The binder, a nanobody, covers a patch of β-strands and adjoining loop residues on a protease inhibitor I42 family protein from Streptomyces. All structures and binding effects here are computed rather than measured, and the predictions could be mistaken.

Target: MTREGPTSEVTAFGGSVVIQLPESPTTGYRWELEGENDRVHIASSTFEEIRHAERLAGGGGMRIVRLDVIGAEPLRLGFALRRQWDTEPIERRVVVVTFAD

Starting nanobody: QVQLVESGGGLVQAGGSLRLSCAASGRTLDYYIIGWFRQAPGKEREIVGAIFFFVGIPYYADSVRGRVTISRDYAQNTVYLQMNSLKPEDTAVYYCAADNGFAIGSGRPPSSFDYWGQGTQVTVSS

Structure prediction before any mutation:
Amino acid sequence: MTREGPTSEVTAFGGSVVIQLPESPTTGYRWELEGENDRVHIASSTFEEIRHAERLAGGGGMRIVRLDVIGAEPLRLGFALRRQWDTEPIERRVVVVTFAD
Amino acid sequence: QVQLVESGGGLVQAGGSLRLSCAASGRTLDYYIIGWFRQAPGKEREIVGAIFFFVGIPYYADSVRGRVTISRDYAQNTVYLQMNSLKPEDTAVYYCAADNGFAIGSGRPPSSFDYWGQGTQVTVSS
């Protein structure tokens, strides 16, 4: 069963959006943007480890996704957390991008 | 709960500089976005900029781009707003705010921020 995670809303004036998503890559779970969308380009996806936090499991941190987005209509971006071999994610999150005039 | 306290406001002459601080207590800000907002007399509250506290990636509103820097001290749980080349139109009460969201674009609405400081007055004289 896939968990429905939070939704975050942002406004994009210059077409850039930065997203941070909690991740433990040593478990094999990775966040990925769902679907193909001509309005969205992934400029980078990097992992930043949390080293000083009260993290007992180790290997945890943040997946940082930088996106370039275009257009004027609201854009709904879905992210899914799964292992490469899974068919179903364990969590989904949504970012809603609006464009100011 | 997150509690935010701004400091560093005051009176400064046009062309001068100020550094504002936003100290947080209650919990770590690892998953928080910290925003700086301002409200001039008779105007609505507007964003100045924001930062992902964990990674230190900032965003700046166009009205202040090039004149401000947002940074953080991870160990002290504190965010800073350095303002340079101040103008009389920068006169406002400055607020920091915390949001448990996970995305930053070129702006975020004030309504998305859950925790707010009491504000610190910045007055820029001509």

Numbering runs sequentially along each chain, not by an antibody scheme. Mutations are always in the binder, and each mutant is built on and compared with the current lead, at first the starting nanobody.

## Position 31

Which way does Y31E move predicted binding? Upward: it improves.

In CDR1, Y31 rests against target M62, which the glutamate only grazes. Binder S106 meanwhile trades some contacts with target T11 and A12 for a backbone hydrogen bond with target S16. Glutamate may suit a partly exposed position, but the contacts do not clearly explain the gain. Y31E is carried forward.

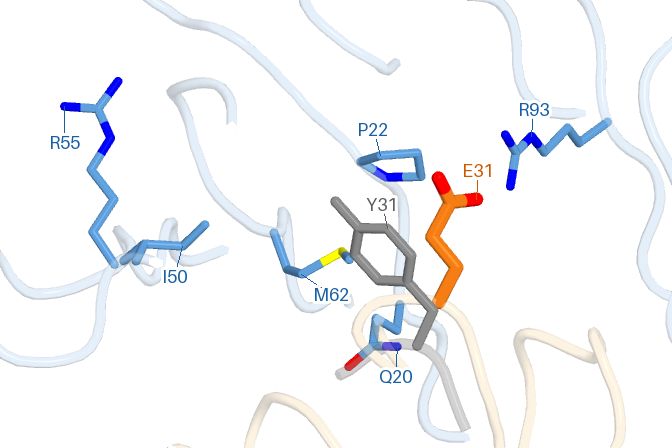
Y31E near target Q20, M62 and R93, with the old side chain gray, the new one orange and target residues blue. In every panel, a dashed line is a polar contact in that particular model; the discussion ignores those that don't recur across predictions.

## Position 52

If we make F52M, do we lose predicted affinity? No, we gain a great deal.

This CDR2 phenylalanine lies against target V18 and Q20, and methionine keeps the Q20 contact. CDR1 also engages further: T28 and D30 reach target H52, and E31 meets target M62. A flexible hydrophobic chain may fit here better than a rigid ring. F52M joins the current lead.

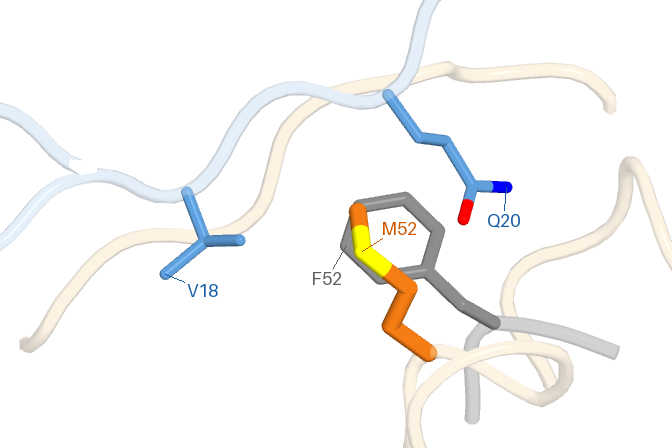
F52M beside target V18 and Q20.

## Positions 100, 102 and 107

Is the N100G, F102I, G107Q mutant predicted to bind more strongly? No, it appears to bind far more weakly.

All three lie in CDR3, where position 100 makes no lasting contact either way. F102 fills a pocket formed by target P6, T7, S8, I19, Q20, L21, R93 and V95, and isoleucine reaches only part of it. Q107 loses glycine's backbone hydrogen bond with target T11. Either loss could matter.

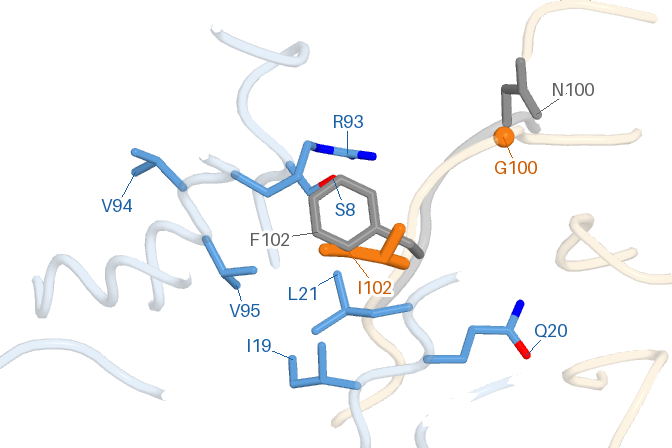
F102I and N100G, with target S8, I19, L21, R93 and V95.

## Positions 28, 54 and 102

Do T28N, F54Y and F102E together give a stronger predicted binder, a weaker one or no change? A much weaker one.

E102 forms a salt bridge with target R93 and a hydrogen bond to target S8, but gives up the ring's packing, probably a poor trade in a largely hydrophobic pocket. The binder shifts: N28 leaves target H52, and Y54 in CDR2 loses target E48 and I64 while hydrogen bonding to the target's I50 backbone.

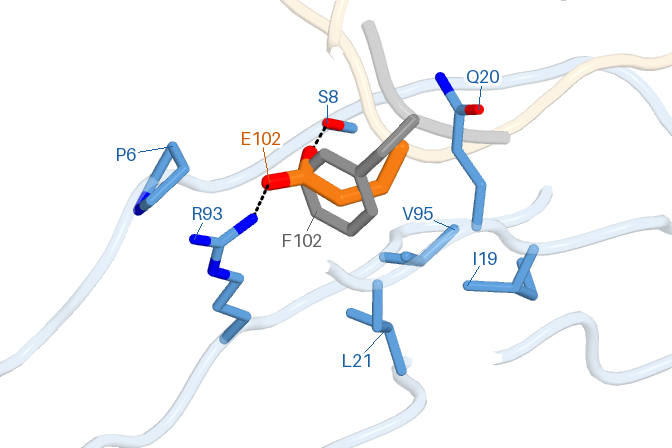
F102E among target S8, I19, L21, R93 and V95.

## Positions 101, 105 and 107

What is the expected outcome of G101F, G105Y and G107F? Binding is likely to be severely impaired.

Three CDR3 glycines become aromatic. Beforehand, G101 skims target S8, G105 lies near target V10 and V17, and G107 bonds to the target's T11 backbone. The mutant has no reliable modelled placement, so its contacts are unknown. Rings may crowd this loop or prevent bends that glycine allows.

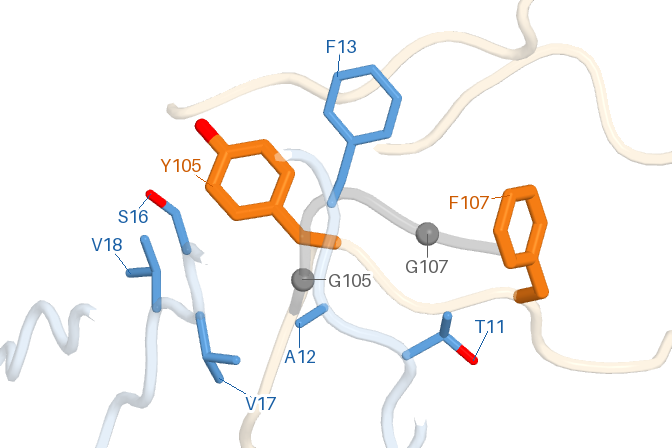
G105Y and G107F, with target T11, A12, F13 and V17.

## Positions 54, 102 and 108

What do F54K, F102G and R108K do to predicted binding? They weaken it sharply.

G102 keeps its backbone hydrogen bonds but leaves the pocket empty. K54 retains target I50 and M62, loses E48 and I64, and brings a positive charge near target R55. In CDR3, K108 bonds to the target backbone at E9 instead of T11. Lost packing and repulsion are both plausible causes.

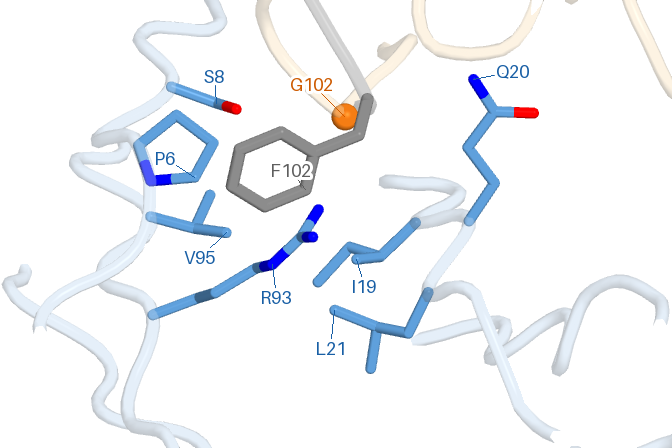
F102G, with target P6, I19, L21, R93 and V95.

## Positions 28, 32 and 107

In which direction do T28G, Y32K and G107P send predicted binding? Steeply downward.

G28 has no side chain to lay against target H52, and proline at 107 lacks a backbone NH and loses the hydrogen bond with target T11. Position 32 in CDR1 merely brushes target Q20 as either residue. Binder D30, F54 and I57 also shed contacts, so no single mutation can be blamed.

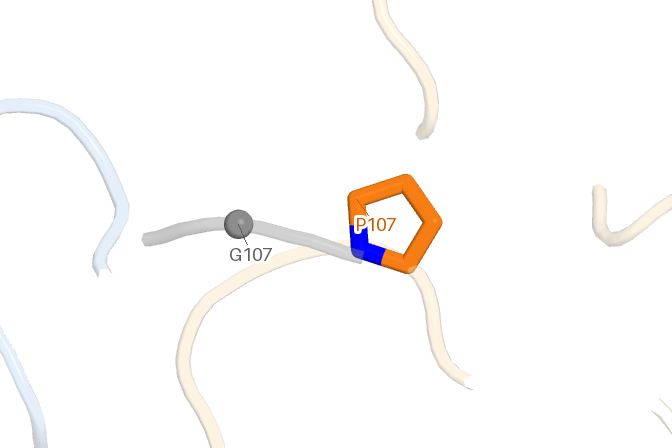
G107P, with the old binder overlaid on the new pose and no target residue close enough to draw.

## Position 107

Does G107R cost predicted affinity? Yes, it falls a long way.

Arginine makes only glancing contact with target T11, and the backbone bonds from binder positions 107 and 108 to that residue disappear. F102 also loses its packing against target Q20. A long, charged side chain seems to disturb the way CDR3 lies along the target strand.

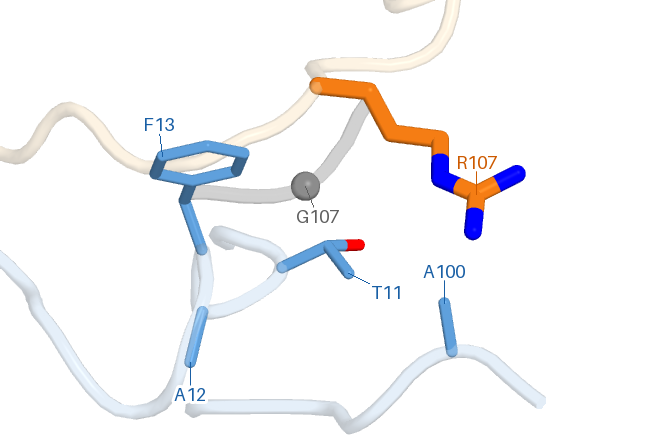
G107R near target T11, A12 and F13.

## Positions 101, 106 and 107

Are G101A, S106G and G107P predicted to tighten binding? Yes, the mutant appears to bind more strongly.

S106 and G107 give up their hydrogen bonds to the target backbone at F13 and T11. Instead, P107 packs against target F13, and binder G105 forms a backbone bond with it. Position 101 still just grazes target S8. Proline also appeared in a much weaker mutant, so context seems to matter: a neighboring glycine may let the loop accommodate its ring. All three mutations enter the current lead.

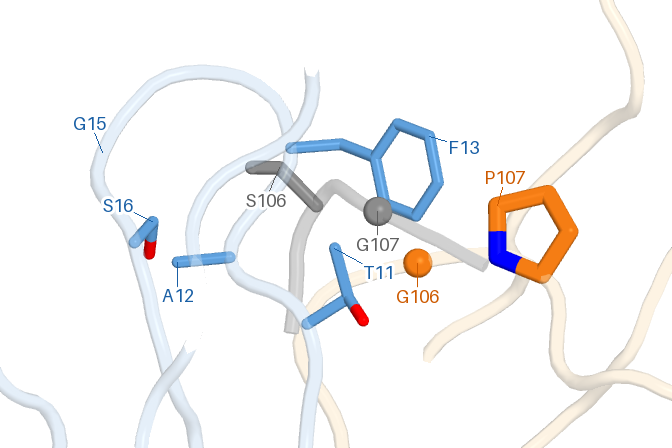
S106G and G107P beside target T11, A12 and F13.

## Positions 31, 32 and 54

Where does the E31D, Y32F, F54L mutant fall: stronger, weaker or unchanged? It is predicted to be much weaker.

The two CDR1 positions touch the target only lightly, before and after, though binder D30 loses its bond to target Q20. F54 spans target E48, E49, I50, M62 and I64, whereas leucine misses E49 and I64. This shallow patch may need a broad ring, but F54L is not tested alone.

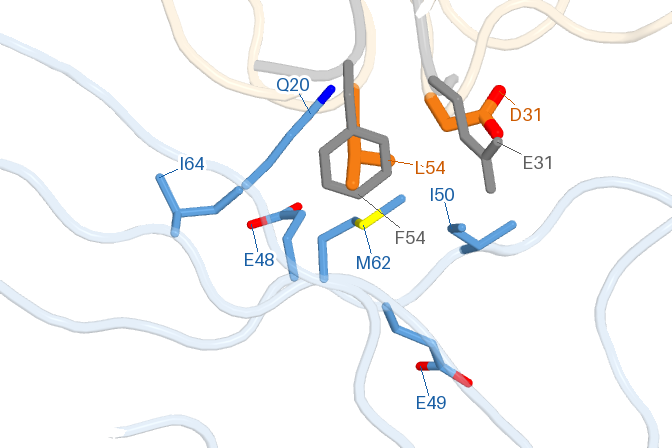
F54L and E31D, with target Q20, E49, I50, M62 and I64.

## Position 105

How is G105A expected to compare with the current lead? Binding is likely comparable.

The alanine nestles against target V10, A12 and V17, but the backbone bond with target F13 goes, as does binder A103's contact with target V10. Gains and losses seem to cancel, and the lead keeps glycine.

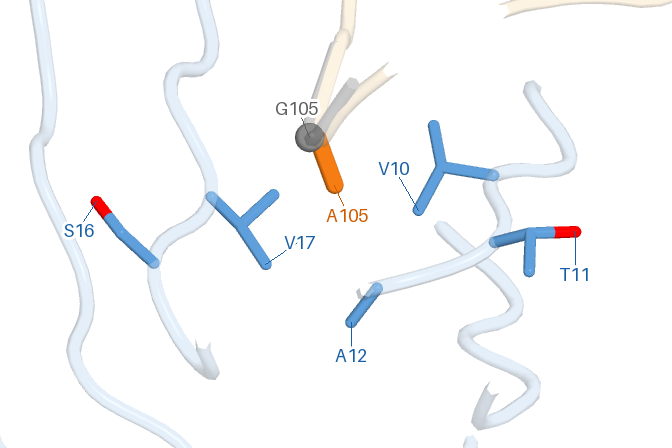
G105A among target V10, A12 and V17.

## Position 32

What does Y32R do to modelled binding? It weakens it.

Neither residue does more than brush target Q20, so the effect is probably indirect. Binder E31 gains packing and a salt bridge with target R93, but T28 and D30 lose target H52, and F54 loses target I64. The tyrosine may help position CDR1.

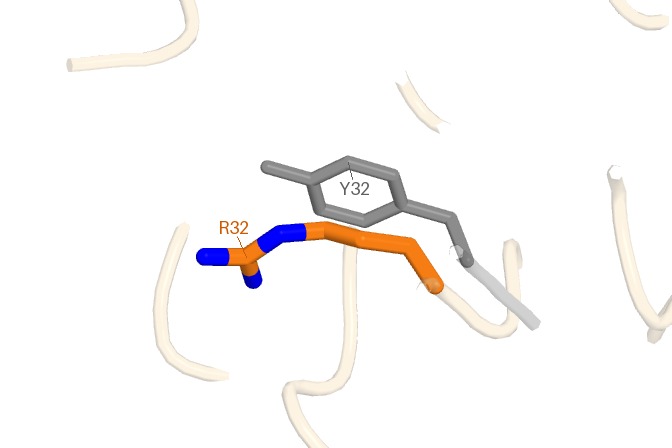
Y32R, with no target residue close enough to draw.

## Positions 52, 102 and 104

Does predicted binding go up or down with M52F, F102I and I104L? It goes down.

Restored F52 touches target V18 and Q20, as methionine does in the current lead. L104 preserves CDR3's backbone bond with target V18. The clearest change is at 102, where isoleucine packs only against target S8, L21 and R93. An underfilled pocket is a likely cause, though undoing F52M may contribute.

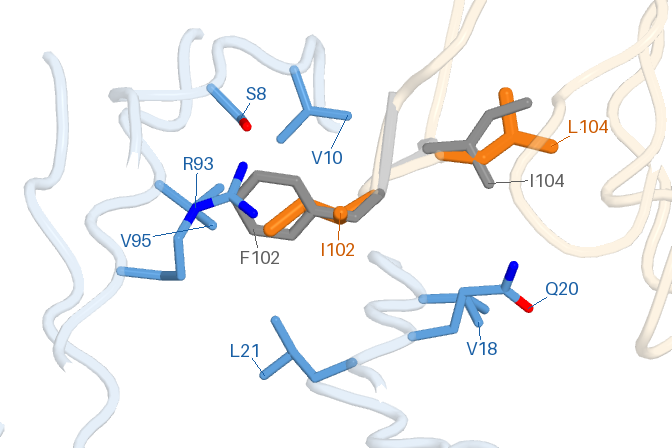
F102I and I104L, with target S8, V18, L21 and R93.

## Position 28

If we make T28H, is affinity expected to drop? Yes, it falls.

Threonine sits against target H52, while histidine finds no stable partner. Binder D30 swaps its hydrogen bond to H52 for a salt bridge with target R55, which apparently does not compensate. Threonine's compact, branched shape may suit this edge of the site.

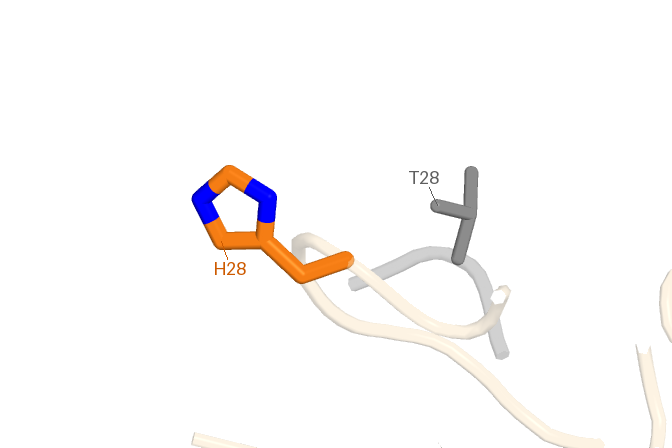
T28H, with the old binder overlaid on the new pose and no target residue close enough to draw.

## Positions 57, 102 and 104

Is the I57L, F102W, I104L mutant predicted to bind more tightly? No, it appears weaker.

Both leucines keep the isoleucines' contacts with target V18: packing from 57 in CDR2, and a backbone bond from 104. Tryptophan reaches everything phenylalanine does, plus target V94, while binder A103 loses target V95. The larger ring may strain the fit, but the contacts offer no clear explanation.

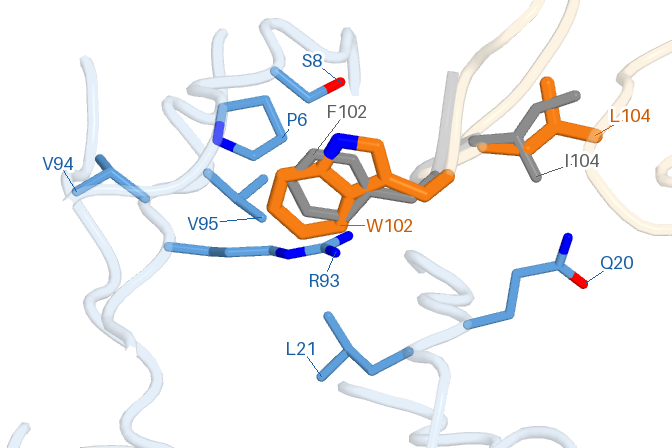
F102W and I104L, with target P6, L21, R93, V94 and V95.

## Positions 55, 57 and 108

Do V55A, I57V and R108Y make the predicted binder stronger, weaker or neither? Neither: there is no real change.

In CDR2, A55 loosens valine's contact with target I64, while V57 still meets target V18. Y108 drops arginine's bond to the target's E9 backbone. Binder G105 and P107 lose target F13, but Y59 reaches it and G106 bonds to target T11. These rearrangements seem to balance, and the current lead stays.

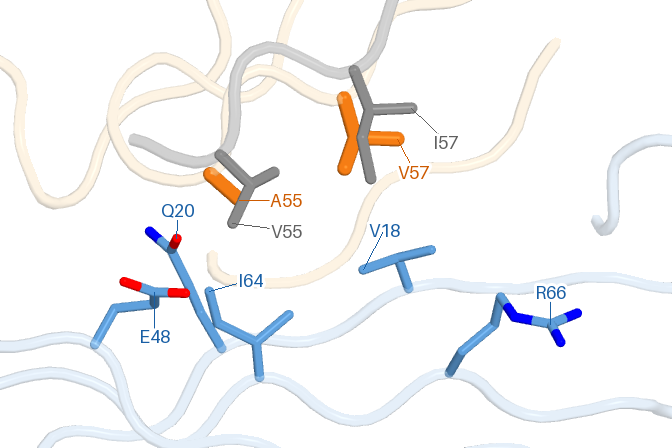
I57V and V55A, with target V18, Q20 and I64.

## What the target asks of a binder

The best design carries Y31E, F52M, G101A, S106G and G107P, and is predicted to bind far better than the starting nanobody, with a confidently modelled interface.

Final nanobody: QVQLVESGGGLVQAGGSLRLSCAASGRTLDEYIIGWFRQAPGKEREIVGAIMFFVGIPYYADSVRGRVTISRDYAQNTVYLQMNSLKPEDTAVYYCAADNAFAIGGPRPPSSFDYWGQGTQVTVSS

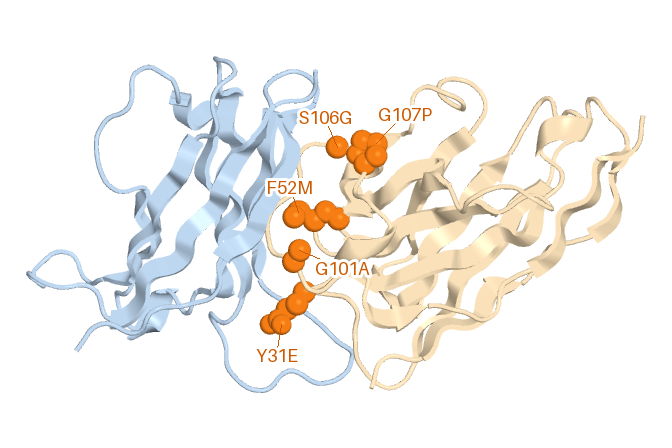
The final complex, with the target pale blue, the binder pale orange and side chains that differ from the start as orange spheres.

The predictions favor phenylalanine at binder position 102, in the pocket around target I19, L21, R93 and V95, and at 54, across target I50, M62 and I64. Every mutant replacing either ring fares worse, although each carries other mutations too. Backbone bonds from binder 102 and 104 to target Q20 and V18 hold CDR3 along the strand.

Around this core, the predictions favor flexible methionine at 52, glutamate over tyrosine at 31, tyrosine at 32, and T28 and D30 against target H52. Near target F13, they favor a compact loop: glycine or alanine at 105, and proline at 107 together with G106 and A101. Positions 55, 57 and 108 look more tolerant.

They argue against bulky side chains in place of the CDR3 glycines, against emptying or charging the pocket at 102, and against trading established packing for a new salt bridge.